# Fitting a minibinder to the helical face of an HPt domain

This site asks a binder to cover exposed phenylalanine, methionine and valine side chains while also accommodating the charged and polar groups around them. Burying the first kind is generally favorable, but a polar group that loses its water needs a new partner. The target is an HPt domain-containing protein from Bacillota, and the sequence shown may be just one domain of it.

Target: MQTFKEIFEAYGADYETTMERFMGSEETYREFLDMLFDDDNLANLGEAIESGNLDMAFEAAHTLKGVAGNMGLKRLYEAVCDMVDPLRRREQRNDYDVLYESVKTEFHEVDKLRQSLKKGERI

Starting binder, 64 residues: MLIELDVDEAEVEREDDDHLTLRVVDRPPDVPSPSIVRVRYDGRVYEALVRRDGDALYIYAQFA

Predicted complex (target, then binder):
Amino acid sequence: MQTFKEIFEAYGADYETTMERFMGSEETYREFLDMLFDDDNLANLGEAIESGNLDMAFEAAHTLKGVAGNMGLKRLYEAVCDMVDPLRRREQRNDYDVLYESVKTEFHEVDKLRQSLKKGERI
Amino acid sequence: MLIELDVDEAEVEREDDDHLTLRVVDRPPDVPSPSIVRVRYDGRVYEALVRRDGDALYIYAQFA
Repeated sequence: MQTFKEIFEAYGADYETTMERFMGSEETYREFLDMLFDDDNLANLGEAIESGNLDMAFEAAHTLKGVAGNMGLKRLYEAVCDMVDPLRRREQRNDYDVLYESVKTEFHEVDKLRQSLKKGERI
Repeated sequence: MLIELDVDEAEVEREDDDHLTLRVVDRPPDVPSPSIVRVRYDGRVYEALVRRDGDALYIYAQFA
């Protein structure tokens, strides 16, 4: 069985820097991580891209950026930033769907991290 | 269903260049816990995670 720190760092995230933000509370972090997967922002982003609603797309992406940044989820953060930057300017682009697929890929990798953290933490 | 908060008074638990952790004890906002909110504090806007713990609301914010 691996510790939270070992699993978090195997994913590639910086445990010390991230957990300092949450005052060392792994329980708090787990609650936010679970909330991320109960939240509608990823789906809302996808729907906004499909409908061409760049205002809604920006808001959903900007929210995901804030969550990913707060939680030290670097790869998800970077994938979301690739969407947020042009969406902030409301740029018309043909590749938002490709960028969104990258966000979904990293979101699924975070879900794998989340599941690993649940399995590694036995009481 | 964006939740926006104006926070006037809070204890700063941690602060660095990009992140701010606030603790609100006196009349904390009635928001879901955990949740994602947008927070205005000290004239700046943040994207934030919020969690209630006892009588306090903790706000984990990143500059917007």

The binder lays its β-strands across the target's helices. Each step tests one substitution on the working design, meaning the best so far. All structures and binding outcomes here come from computation rather than measurement.

## 1. Y60F

Y60F is predicted to be tolerated. In the binder's sixth strand, Y60 lies against target R21, F22, T28 and F32, and its backbone hydrogen-bonds to N70. Phenylalanine keeps most of this, trading R21 for M23, although binder R51 loses its hydrogen bond to target T28. The hydroxyl seems dispensable, but with no gain, tyrosine stays.

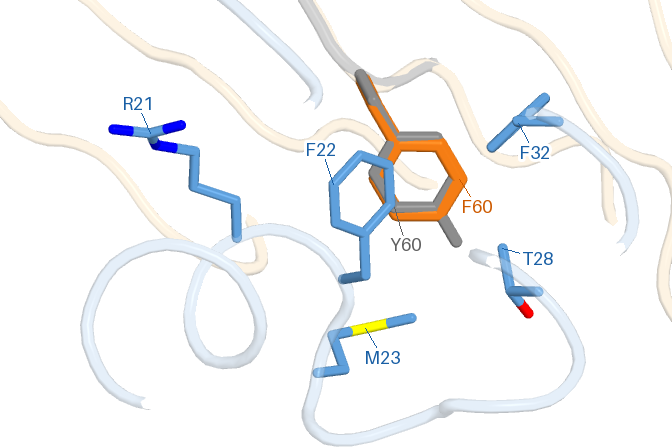
Y60F beside target R21, F22, M23, T28 and F32, with the old side chain gray, the new one orange and target residues blue. Each close-up shows one of several predicted models, with close polar atoms joined by dashes; only those that persist from model to model count as bonds in the text.

## 2. A64P

At the binder's C-terminus, A64P is predicted to be damaging. Alanine only grazes target H62, and proline makes no consistent contact. Binder E47 also loses its backbone hydrogen bond to target N70, so the rigid ring may act indirectly.

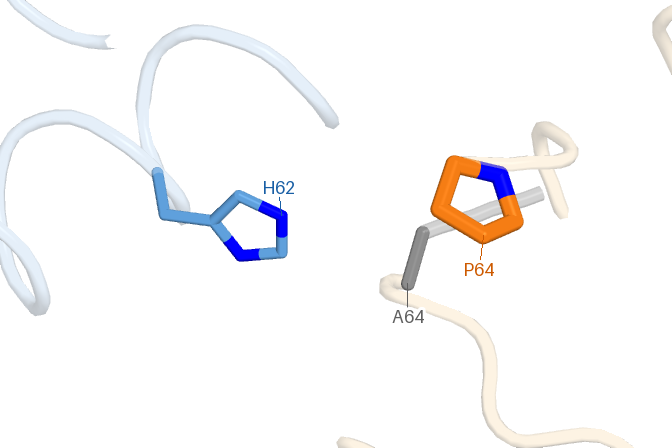
A64P with target H62.

## 3. E47Y

The prediction for E47Y, in the fifth strand, is damaging. Glutamate hydrogen-bonds to target H62, rests on G66 and bonds through its backbone to N70. Tyrosine lies against H62 and T63 and bonds to target E59 instead, while binder R38 loses its salt bridge to E59. The ring is probably too bulky to sit where glutamate does.

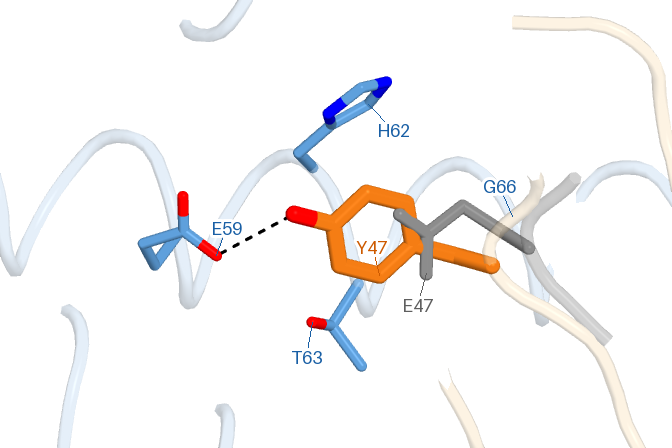
E47Y with target E59, H62, T63 and G66.

## 4. A48D

A48D is predicted to be severely damaging. The binder's alanine just brushes target N70, and aspartate finds no steady partner. Neighboring E47 loses both its packing on target G66 and its backbone bond to N70, suggesting that the charge unsettles this strand.

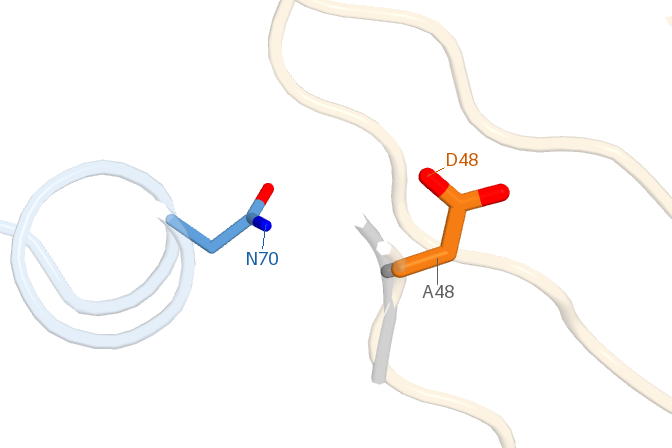
A48D with target N70.

## 5. A48L

A48L also comes out as severely damaging, with no reliable binding arrangement predicted. Since both a charged and a hydrophobic replacement fare badly, the likely constraint is space, despite alanine's minimal target contact.

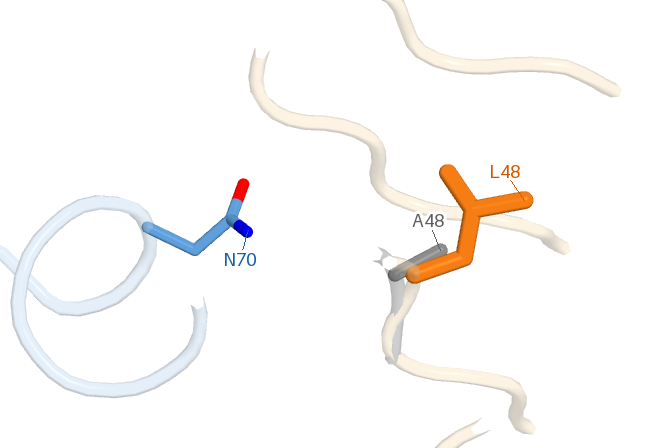
A48L with target N70.

## 6. E47N

With E47N, the prediction is a tolerated change. Glutamate's hydrogen bonds give way to glancing contacts with target H62, G66 and N70, while binder H19 gains a bond to target R21. A negative charge therefore seems optional here, and losing the backbone bond to N70 is not always costly. The working design keeps E47.

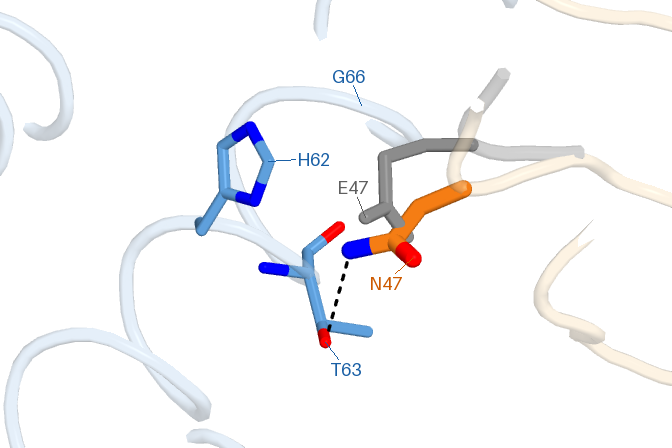
E47N with target H62, T63 and G66.

## 7. P34L

P34L, in a binder loop, is predicted to be damaging. Proline covers target F32 and M35, whereas leucine shifts to E31 and F32. Binder R51 also loses its hydrogen bond to target T28 and its packing on E31. New bonds to target R21 and H62 appear elsewhere, but proline's compact shape seems the better fit.

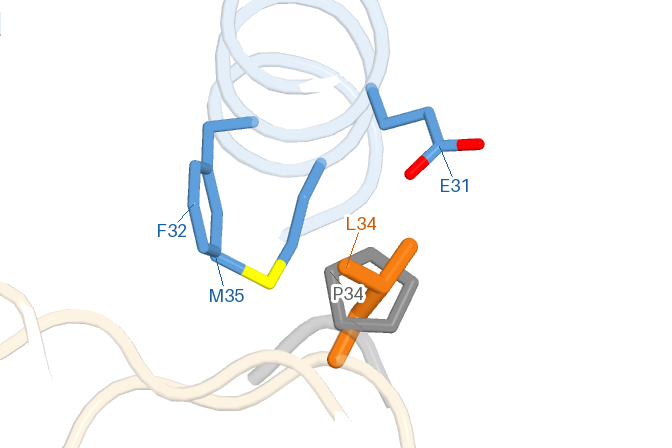
P34L with target E31, F32 and M35.

## 8. L49F

For L49F, the predicted effect is strongly damaging. This fifth-strand leucine sits at the hydrophobic center, among target F22, F32, V67, N70 and M71. Phenylalanine trades F22 for M35, binder I36 leaves target T63, and the bond from binder E47 to target N70 goes. The larger, flat ring plausibly pushes the surrounding contacts out of place.

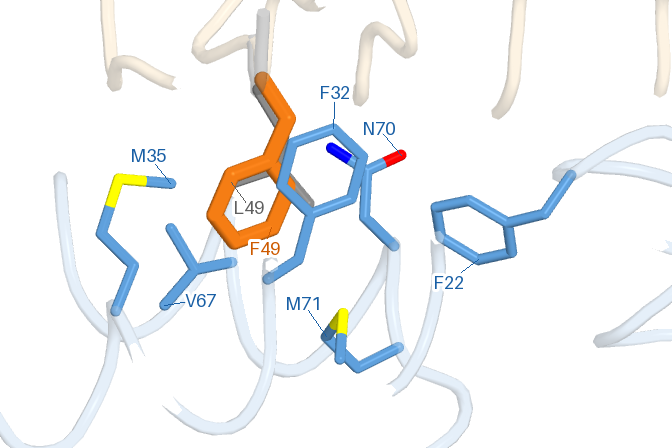
L49F with target F22, F32, M35, V67, N70 and M71.

## 9. V50I

V50I is predicted to be damaging. Both side chains make only marginal contact with target F32, and adjacent binder R51 stops packing on target E31. The contacts do not clearly explain this result.

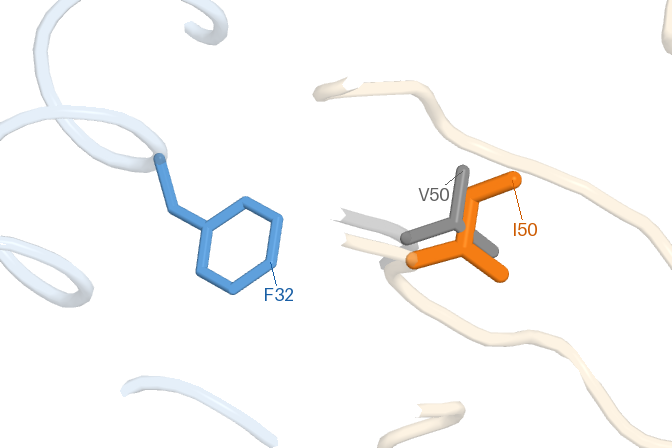
V50I with target F32.

## 10. Y60Q

Y60Q registers as severely damaging in the prediction. Glutamine still reaches target R21 and F22 but gives up T28, F32 and the backbone bond to N70. Binder T21, L49 and R51 lose contacts too. A flexible amide is apparently a poor replacement for a ring on this largely nonpolar patch.

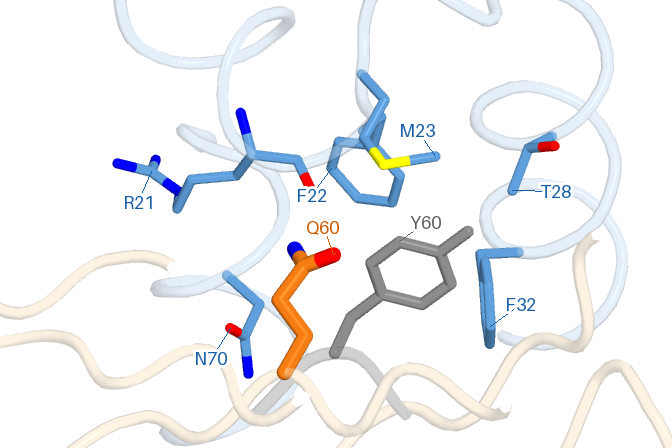
Y60Q with target R21, F22, M23, T28, F32 and N70.

## 11. H19N

In the third strand, H19N is predicted to be damaging. Histidine packs against target R21, and asparagine keeps that contact while adding a hydrogen bond. Farther away, binder E47 loses its backbone bond to target N70, but step 6 tolerates that loss, so the cause is unclear. An extra hydrogen bond does not guarantee a better design.

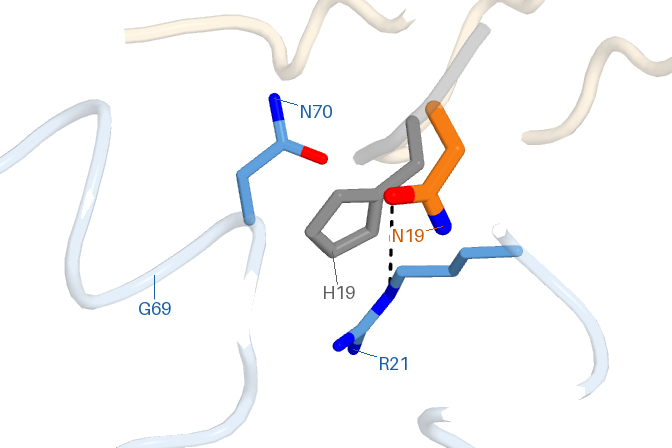
H19N with target R21, G69 and N70.

## 12. Y60N

Y60N is predicted to be very damaging, and it yields no dependable model of the complex. As with glutamine, the likely problem is a polar amide where a ring covered target F22 and F32.

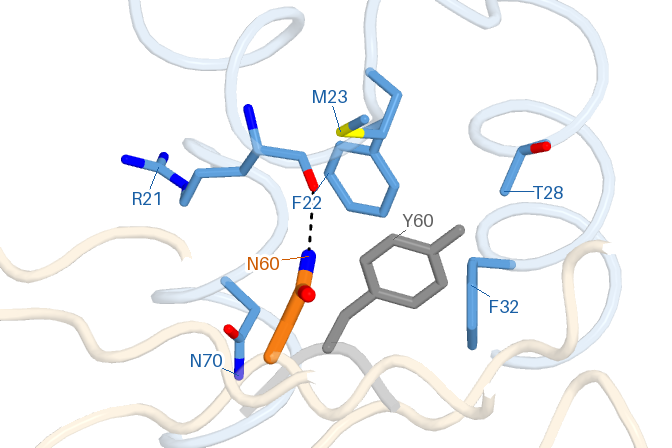
Y60N with target R21, F22, M23, T28, F32 and N70.

## 13. R51Q

A heavily damaging effect is predicted for R51Q. At the far end of the fifth strand, arginine forms a salt bridge with target E31, hydrogen-bonds to T28 and lies along F32. With glutamine, the binder has no convincing placement. Charge and reach both drop, so either could be responsible.

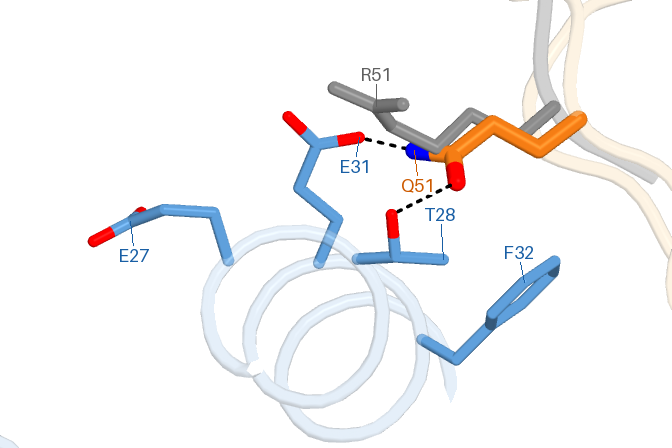
R51Q with target E27, T28, E31 and F32.

## 14. R14Y

R14Y is predicted to be advantageous. In the second strand, arginine packs on target E20 and forms a salt bridge with it. Tyrosine gives up the bridge but lies against both E20 and R21. An exposed ion pair may be worth less than a ring spanning both side chains, and removing a positive charge near target R21 could also help. Y14 joins the working design.

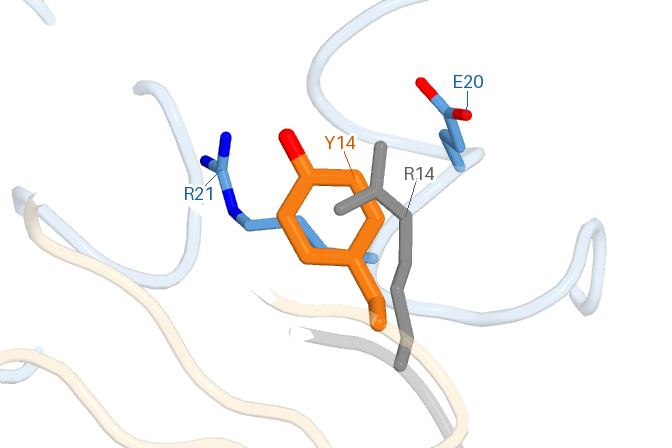
R14Y with target E20 and R21.

## 15. Y60V

On this new background, Y60V is predicted to be damaging. Valine touches target F22 and N70 and keeps the backbone bond, but it no longer reaches T28 or F32. It costs less than the amides did on the earlier background, suggesting that nonpolar character helps but size matters too.

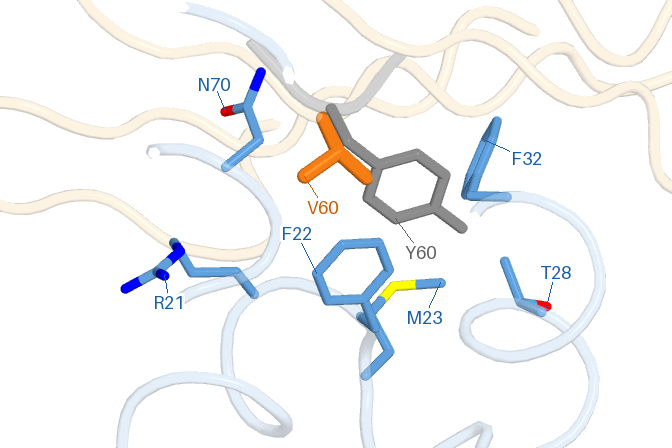
Y60V with target R21, F22, M23, T28, F32 and N70.

## 16. Y60F

Alongside Y14, Y60F is again predicted to be tolerated. The ring holds target F22, T28 and F32 and adds R21 and M23, while binder Q62 loses a backbone bond to target N70. This supports the ring as the important feature. Tyrosine remains in the working design.

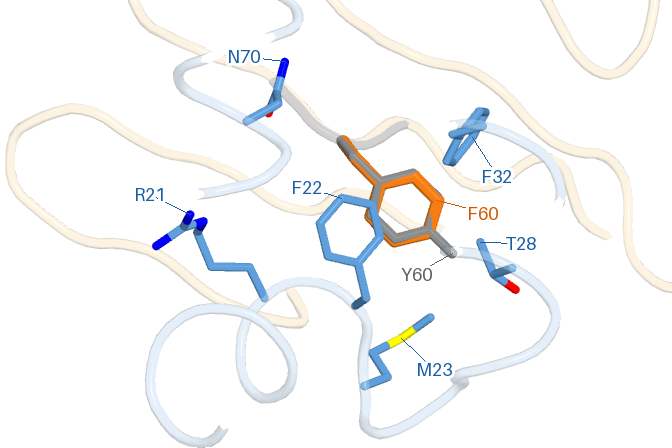
Y60F with target R21, F22, M23, T28, F32 and N70.

## 17. E47D

The prediction for E47D is advantageous, and the substitution is kept. Aspartate no longer packs on target H62 but retains the hydrogen bond to it, the G66 contact and the backbone bond to N70. Binder R38 exchanges its salt bridge with target E59 for a hydrogen bond to H62. The shorter carboxylate may preserve glutamate's bonds with less crowding, which neither tyrosine nor asparagine manages.

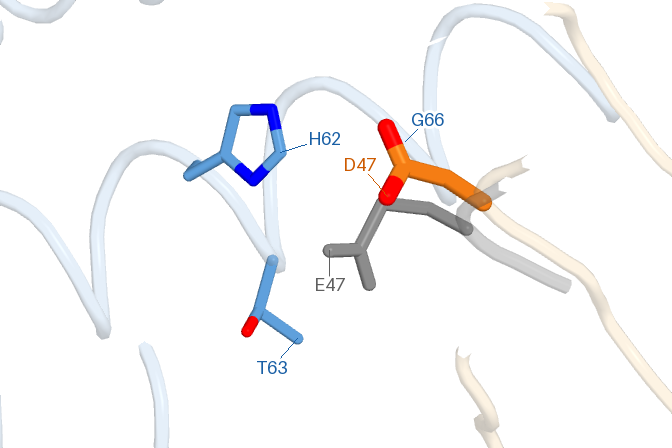
E47D with target H62, T63 and G66.

## What this target wants

The best design carries R14Y and E47D. It is predicted to be far better than the start, with a confidently modelled interface.

Final binder: MLIELDVDEAEVEYEDDDHLTLRVVDRPPDVPSPSIVRVRYDGRVYDALVRRDGDALYIYAQFA

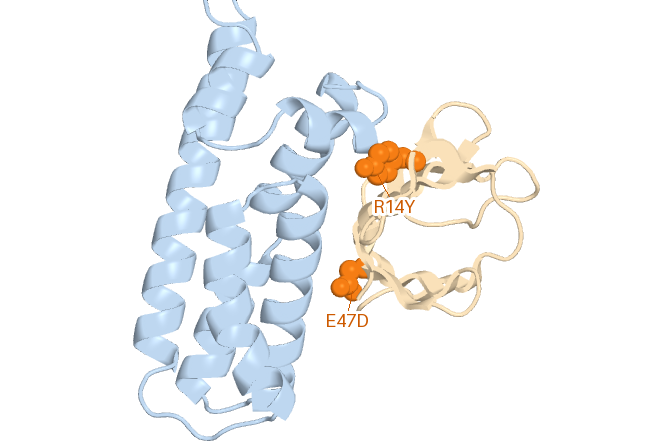
The final complex, with the target pale blue, the binder pale orange and the substituted side chains as orange spheres.

The predictions favor a closely fitted hydrophobic center. That means leucine at binder position 49 against target F32, V67 and M71, an aromatic ring at 60 over F22 and F32, and proline at 34 against F32 and M35. Binder I36 extends this patch, though it is never varied.

Around the rim, they favor arginine at 51 for target E31 and T28, aspartate at 47 for H62, tyrosine at 14 across E20 and R21, and histidine at 19 beside R21. The backbones of binder residues 47, 60 and 62 hydrogen-bond to target N70.

They disfavor extra bulk at 47 through 50, amides or a small side chain at 60, glutamine at 51 and proline at 64. Positions that hardly touch the target, especially binder A48, should not be assumed free to change.